# A nanobody at an aspartate-bearing site on a bacterial peptidase domain

An aspartate sits in a helical stretch of the target, offering its carboxylate beside a leucine and a proline-containing loop. The target is a peptidase S24/S26A/S26B/S26C domain-containing protein from Erythrobacteraceae, and the binder is a nanobody of 115 residues. All structures and outcomes described here are computed predictions, untested by experiment.

Target sequence: MIGYKIAMIRDKSMEPRLPKGSLVLFKSKVRPKRGDTVLALHPEIGKVVQRVTAVGRKGGVHLSAECKRGDEAQSVGRVEPADVLGVMVRRLV

Starting nanobody: EVQLVESGGGLVQTGDSLRLSCAASGSTISYFIVAWFRQAPGKQRELVARVTPSGSTAYADFAKVRFTISRDTAKQTVYLQMSSLRPEDTAVYYCAVQSDFGWYWGQGTQVTVSS

Here is the predicted structure of the unmutated complex.
Amino acid sequence: MIGYKIAMIRDKSMEPRLPKGSLVLFKSKVRPKRGDTVLALHPEIGKVVQRVTAVGRKGGVHLSAECKRGDEAQSVGRVEPADVLGVMVRRLV
Amino acid sequence: EVQLVESGGGLVQTGDSLRLSCAASGSTISYFIVAWFRQAPGKQRELVARVTPSGSTAYADFAKVRFTISRDTAKQTVYLQMSSLRPEDTAVYYCAVQSDFGWYWGQGTQVTVSS
Repeated sequence: MIGYKIAMIRDKSMEPRLPKGSLVLFKSKVRPKRGDTVLALHPEIGKVVQRVTAVGRKGGVHLSAECKRGDEAQSVGRVEPADVLGVMVRRLV
Repeated sequence: EVQLVESGGGLVQTGDSLRLSCAASGSTISYFIVAWFRQAPGKQRELVARVTPSGSTAYADFAKVRFTISRDTAKQTVYLQMSSLRPEDTAVYYCAVQSDFGWYWGQGTQVTVSS
């Protein structure tokens, strides 16, 4: 049974650690914690990959970009736990 | 593979309300963003609203006040409640599921709003 997902990084929000075009492996059904990189669904943006900066007492998962340059990508902000699809295991390429 | 069937369209008068339904079969939609789009004759298909698995929503500006998207996960159904309808809302309304390769579309339901 597959509890893993592969996604390609489609923007520069996680540079330099996860450059645009990277393939990343995520494990589904894992509770995210601060410091994790997650695959999530955002109602305005769609699928996103960003870093967890906090998990609130009500379970909200707060996501931020890692890039430092200008407006190349913006932090997504808060998503609901049910909208987190997986937690990063490793970069594949 | 998911199949989407829209229903609830029809001919109504300006000011009426109408509730569209999108029933999914073949696969669960519980883990996907589901959206409503619309397409008026001679115009490009445009987003109306989106809903995430958690129920978080986003709306096009024209829809924010008058339209509400919701989902019933147990029934594999997504709804679009439309209020205060205007002739400009006349269009074919499509339900869609977002995949890695774009949107999977239903066949659409016609909404016609007369003056």

Numbering runs sequentially along each chain, with no antibody scheme. The aspartate is Asp83, and the binder's CDR2 loop spans it and target Leu41, Pro43, Glu44 and Glu80. CDR1 rests on target Leu41 and Gly46, while CDR3 reaches target Lys47. Each step makes a change to the reference, the best design so far.

## Step 1: Valine in place of Thr52

Binder Thr52, in CDR2, lies against target Pro43 and hydrogen-bonds to Asp83. The binder bearing valine is predicted to underperform the reference by a wide margin. No reliable pose emerges. Valine keeps the shape of threonine but lacks its hydroxyl, which suggests that the hydrogen bond matters.

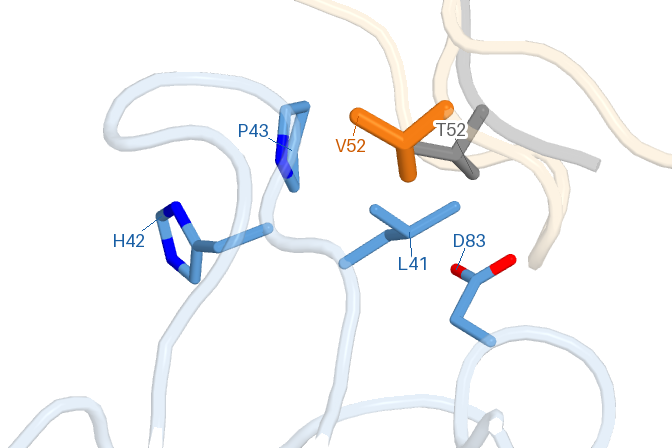
Valine (orange) in place of Thr52 (gray), laid onto the reference pose, with target Leu41, His42, Pro43 and Asp83 in blue. In every panel, a dashed line is a polar contact in that particular model; the description keeps to bonds found in a majority of the models.

## Step 2: Arginine in place of Asp100

Binder Asp100, in CDR3, forms a salt bridge with target Lys47. With arginine, the interface is expected to become much weaker. The binder cannot be placed with confidence, plausibly because like charges now face each other.

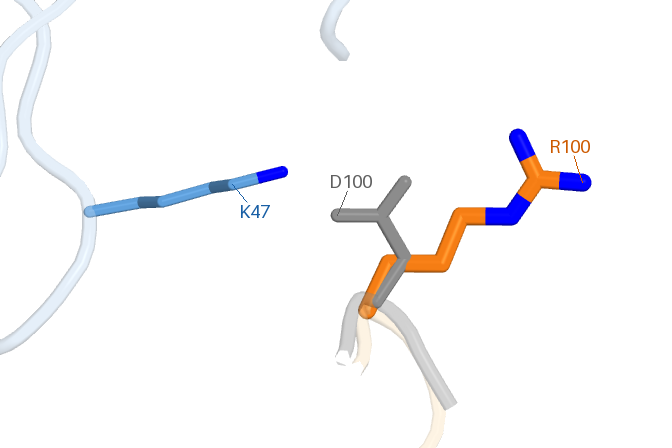
Arginine in place of Asp100, laid onto the reference pose beside target Lys47.

## Step 3: Serine in place of Thr52

Serine removes a methyl group from the threonine that meets target Pro43 and Asp83. After this change, the predicted affinity is far lower, and the pose is uncertain. A hydroxyl alone seems insufficient: the methyl may supply packing and hold the hydroxyl toward Asp83.

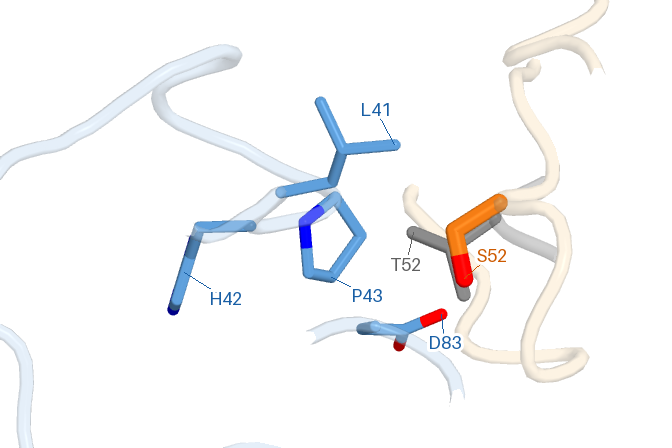
Serine in place of Thr52, overlaid on the reference pose with target Leu41, His42, Pro43 and Asp83.

## Step 4: Isoleucine in place of Ser56

Binder Ser56, in CDR2, rests against target Pro43. In silico, isoleucine should lower affinity for the target. It keeps the Pro43 contact and reaches target Glu80, but binder Ile33 loses its contact with target Gly46. The branched side chain may shift the binder while setting hydrocarbon beside a charged group.

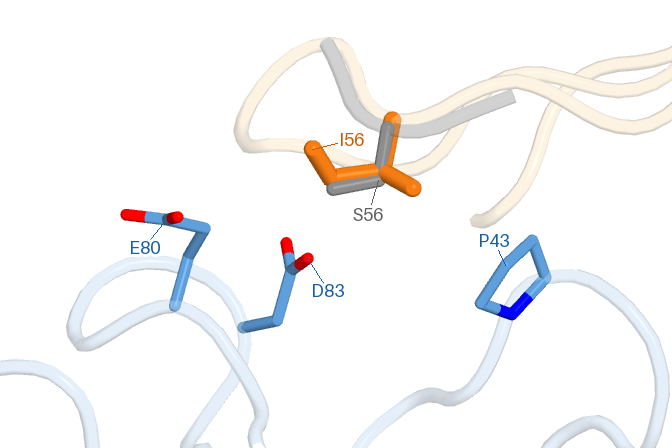
Isoleucine in place of Ser56, with target Pro43, Glu80 and Asp83.

## Step 5: Histidine in place of Ser54

Binder Ser54, in CDR2, touches target Glu80 and hydrogen-bonds to Asp83 through both backbone and side chain. In the histidine mutant, modelled binding is greatly diminished. No dependable pose is found; the ring probably cannot fit where serine holds the loop close to the carboxylate.

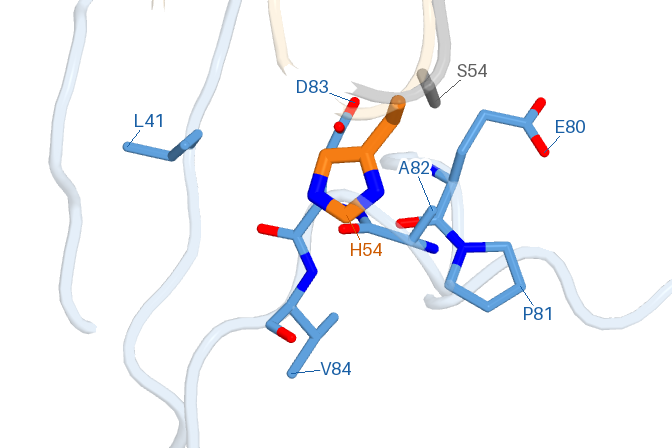
Histidine in place of Ser54, laid onto the reference pose near target Leu41, Glu80, Ala82 and Asp83.

## Step 6: Phenylalanine in place of Tyr31

Binder Tyr31, in CDR1, only grazes target Leu41 and Leu85. Phenylalanine can be called roughly neutral for predicted binding, and the reference keeps tyrosine. The new ring brushes the same leucines, so the hydroxyl appears to contribute little.

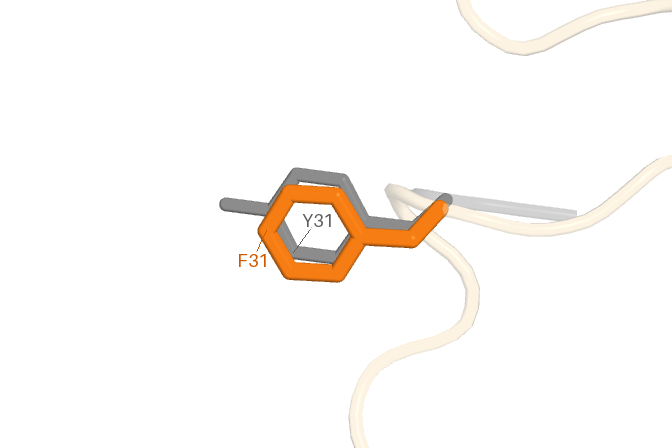
Phenylalanine in place of Tyr31, with no target residue close enough to be drawn.

## Step 7: Isoleucine in place of Thr52

Isoleucine puts a larger, nonpolar branch where threonine meets target Pro43 and Asp83. The binder bearing it is predicted to fall far short of the reference and has no trustworthy pose. Extra hydrocarbon apparently cannot replace the hydrogen bond.

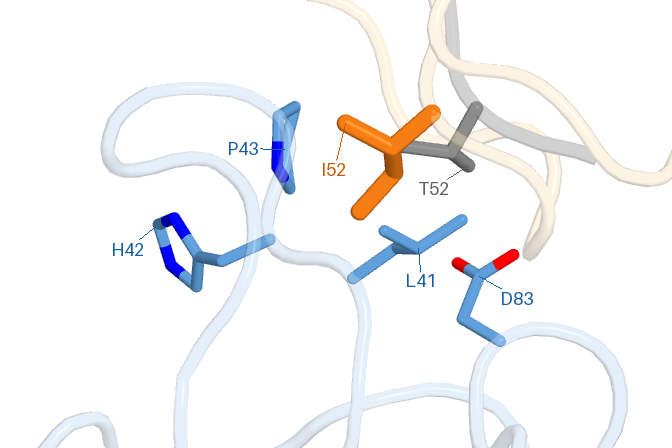
Isoleucine in place of Thr52, overlaid on the reference pose with target Leu41, His42, Pro43 and Asp83.

## Step 8: Methionine in place of Tyr31

Methionine replaces the ring that skims target Leu41 and Leu85 with a flexible chain. Under this change, the interface is expected to become stronger, and the variant becomes the reference. Met31 lightly touches both leucines and also target Ala82. It may adapt to this nonpolar patch better than a rigid ring, though such faint contacts explain the gain only partly.

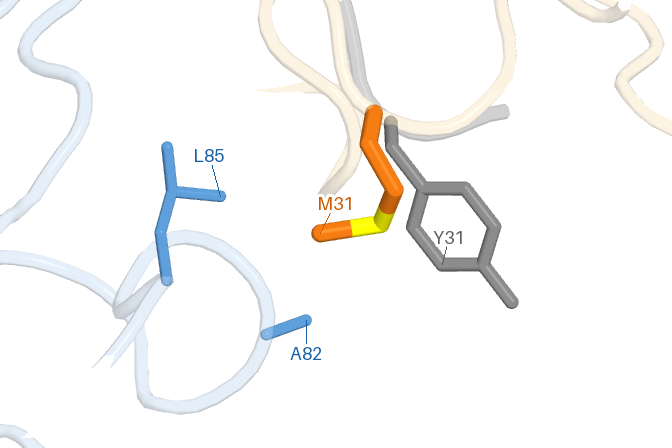
Methionine in place of Tyr31, with target Ala82 and Leu85.

## Step 9: Glycine in place of Asp100

Glycine removes the side chain that pairs with target Lys47. After this change, the computed affinity is far below that of the Met31 reference. No convincing pose remains. Losing the salt bridge seems costly even without repulsion, although a looser CDR3 may contribute.

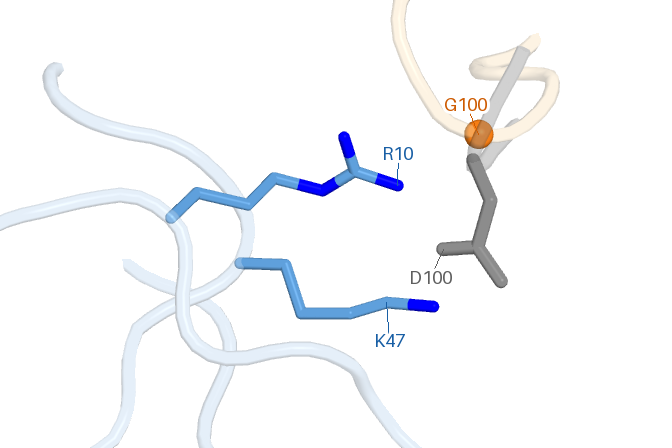
Glycine in place of Asp100, laid onto the reference pose with target Arg10 and Lys47.

## Step 10: Proline in place of Asp100

Proline exchanges the partner of target Lys47 for an uncharged ring that restricts the backbone. In silico, it should sharply lower affinity. The pose is again unreliable. Since flexible, rigid and positive replacements fare alike, the missing carboxylate is the simplest shared explanation.

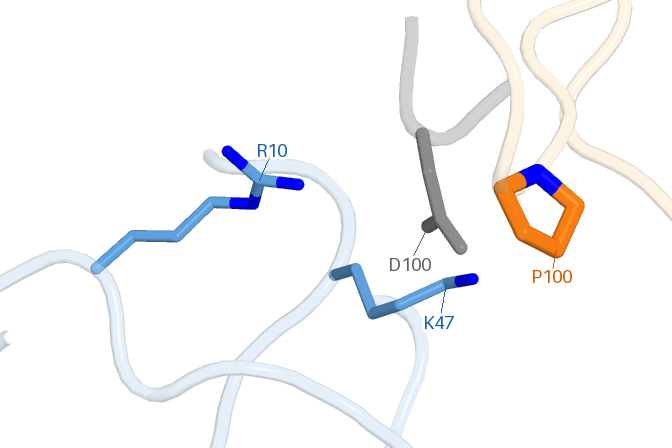
Proline in place of Asp100, overlaid on the reference pose with target Arg10 and Lys47.

## Step 11: Aspartate in place of Thr52

Aspartate brings a charge to the position that contacts target Pro43 and hydrogen-bonds to Asp83. Predicted binding of this mutant is severely diminished, and its placement is uncertain. A carboxylate normally cannot donate a hydrogen bond, and here it probably repels Asp83 too.

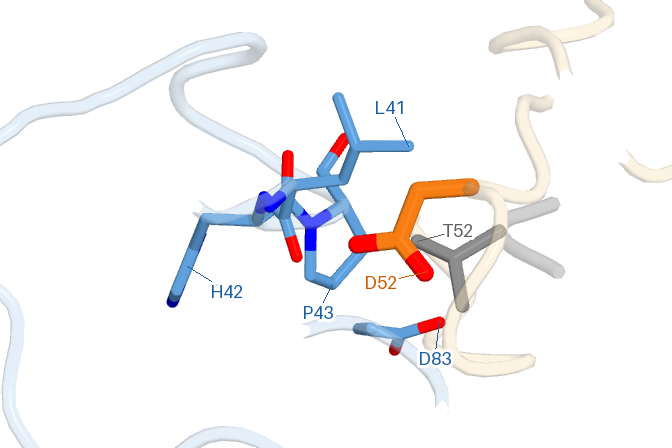
Aspartate in place of Thr52, laid onto the reference pose with target Leu41, His42, Pro43 and Asp83.

## Step 12: Glycine in place of Ala58

Binder Ala58, in CDR2, sits against target Pro43 and Glu44. Glycine counts as a loss for predicted binding. It makes only glancing contact with those residues, suggesting that even a methyl group provides useful packing here.

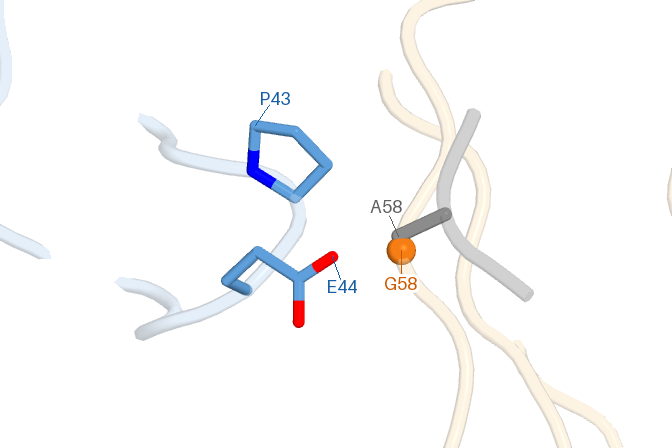
Glycine in place of Ala58, with target Pro43 and Glu44.

## Step 13: Tryptophan in place of Ala58

Tryptophan sets a large indole where alanine meets target Pro43 and Glu44. The binder bearing it is predicted to outperform the reference, so Trp58 is carried forward with Met31. It lies against the same target residues. Aromatic faces pair well with proline rings, and the indole probably covers more of this loop than a methyl can.

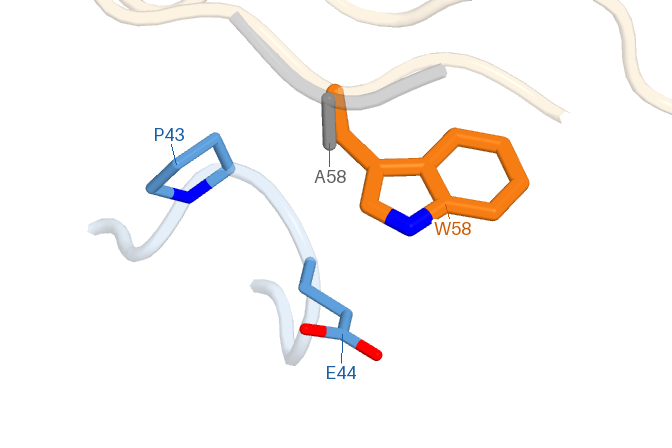
Tryptophan in place of Ala58, with target Pro43 and Glu44.

## Step 14: Tyrosine in place of Arg50

Binder Arg50, in CDR2, hydrogen-bonds to the backbone of target Pro43; in the starting design it also reaches that of Glu44. With tyrosine, the interface is expected to become much weaker. No pose is well supported. The stiff phenol probably cannot match the reach of arginine toward the carbonyl, and it lacks positive charge near an acidic loop.

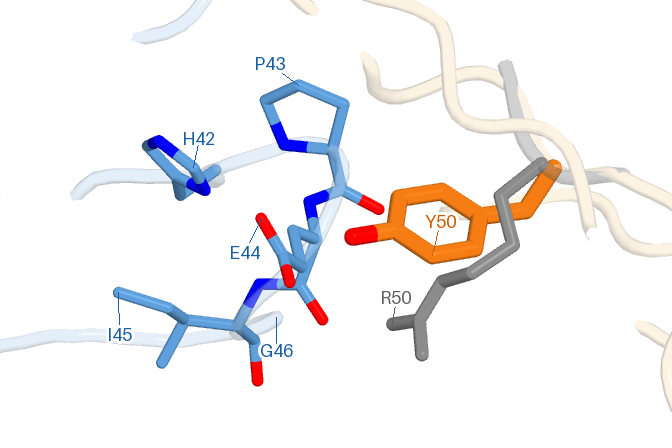
Tyrosine in place of Arg50, laid onto the reference pose with target His42 through Gly46.

## Step 15: Tyrosine in place of Ser56

Tyrosine replaces the small side chain beside target Pro43 with an aromatic one. After this change, the predicted affinity is far lower, and the binder has no reliable placement. Taken with the isoleucine result, this suggests that position 56 has little room, although it faces the same proline as position 58.

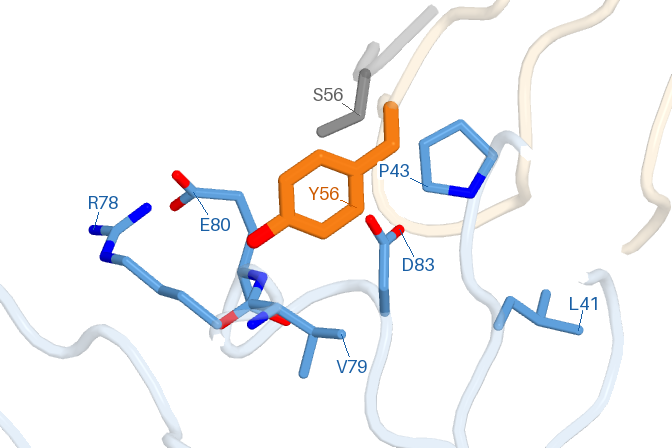
Tyrosine in place of Ser56, overlaid on the reference pose near target Pro43, Arg78, Glu80 and Asp83.

## Step 16: Tyrosine in place of Ser54

Ser54 of the binder touches target Glu80 and bonds to Asp83; tyrosine carries its hydroxyl much farther from the backbone. In this mutant, modelled binding is greatly diminished, with no credible pose. As with histidine, a bulky ring probably prevents the close approach to Asp83.

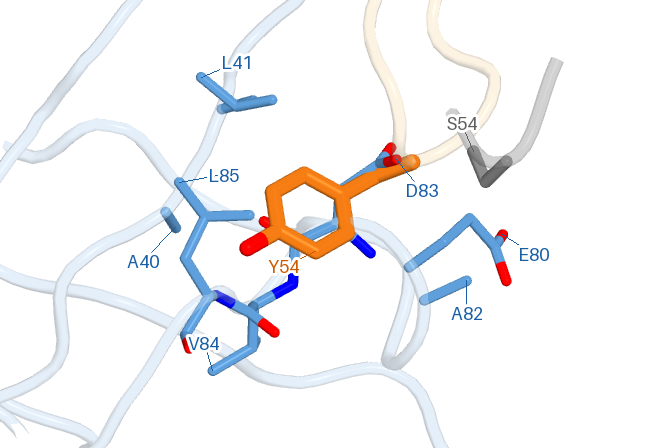
Tyrosine in place of Ser54, laid onto the reference pose near target Leu41, Glu80, Asp83 and Leu85.

## The design with Met31 and Trp58

The best design carries methionine in place of Tyr31 and tryptophan in place of Ala58.

Final nanobody: EVQLVESGGGLVQTGDSLRLSCAASGSTISMFIVAWFRQAPGKQRELVARVTPSGSTWYADFAKVRFTISRDTAKQTVYLQMSSLRPEDTAVYYCAVQSDFGWYWGQGTQVTVSS

It is predicted to bind better than the starting design, and its interface is modelled with moderate confidence. In this complex, binder Met31 settles against target Leu85.

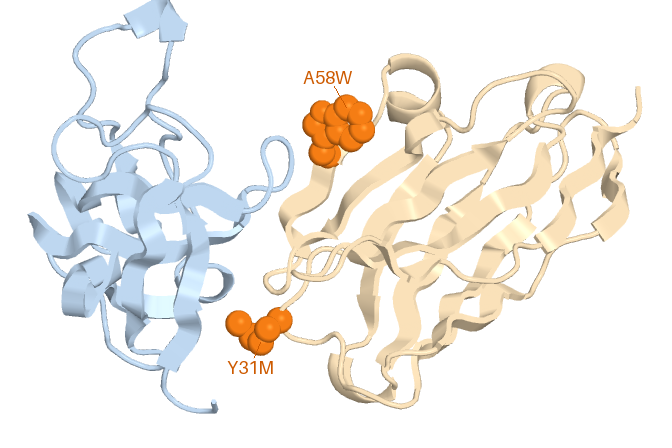
The whole final complex, with the target pale blue, the binder pale orange, and the side chains of binder Met31 and Trp58 as orange spheres.

## What this target wants from a binder

The predictions favor compact hydrogen-bond donors around target Asp83: threonine at binder position 52, with both hydroxyl and methyl, and serine at 54. They also favor aspartate at binder position 100 opposite target Lys47, and arginine at 50 directed at the backbone of target Pro43.

Around these polar anchors, they favor a broad aromatic side chain at binder position 58 over target Pro43 and Glu44, a flexible nonpolar one at 31 near target Leu85, and a small one at 56. Binder Ile33 and Pro53 cover target Leu41, but no step tests them.

The changes to avoid, by the same predictions, are added bulk at binder positions 54 and 56, replacement of Thr52 even by close relatives, loss of the carboxylate at 100, tyrosine at 50 and glycine at 58.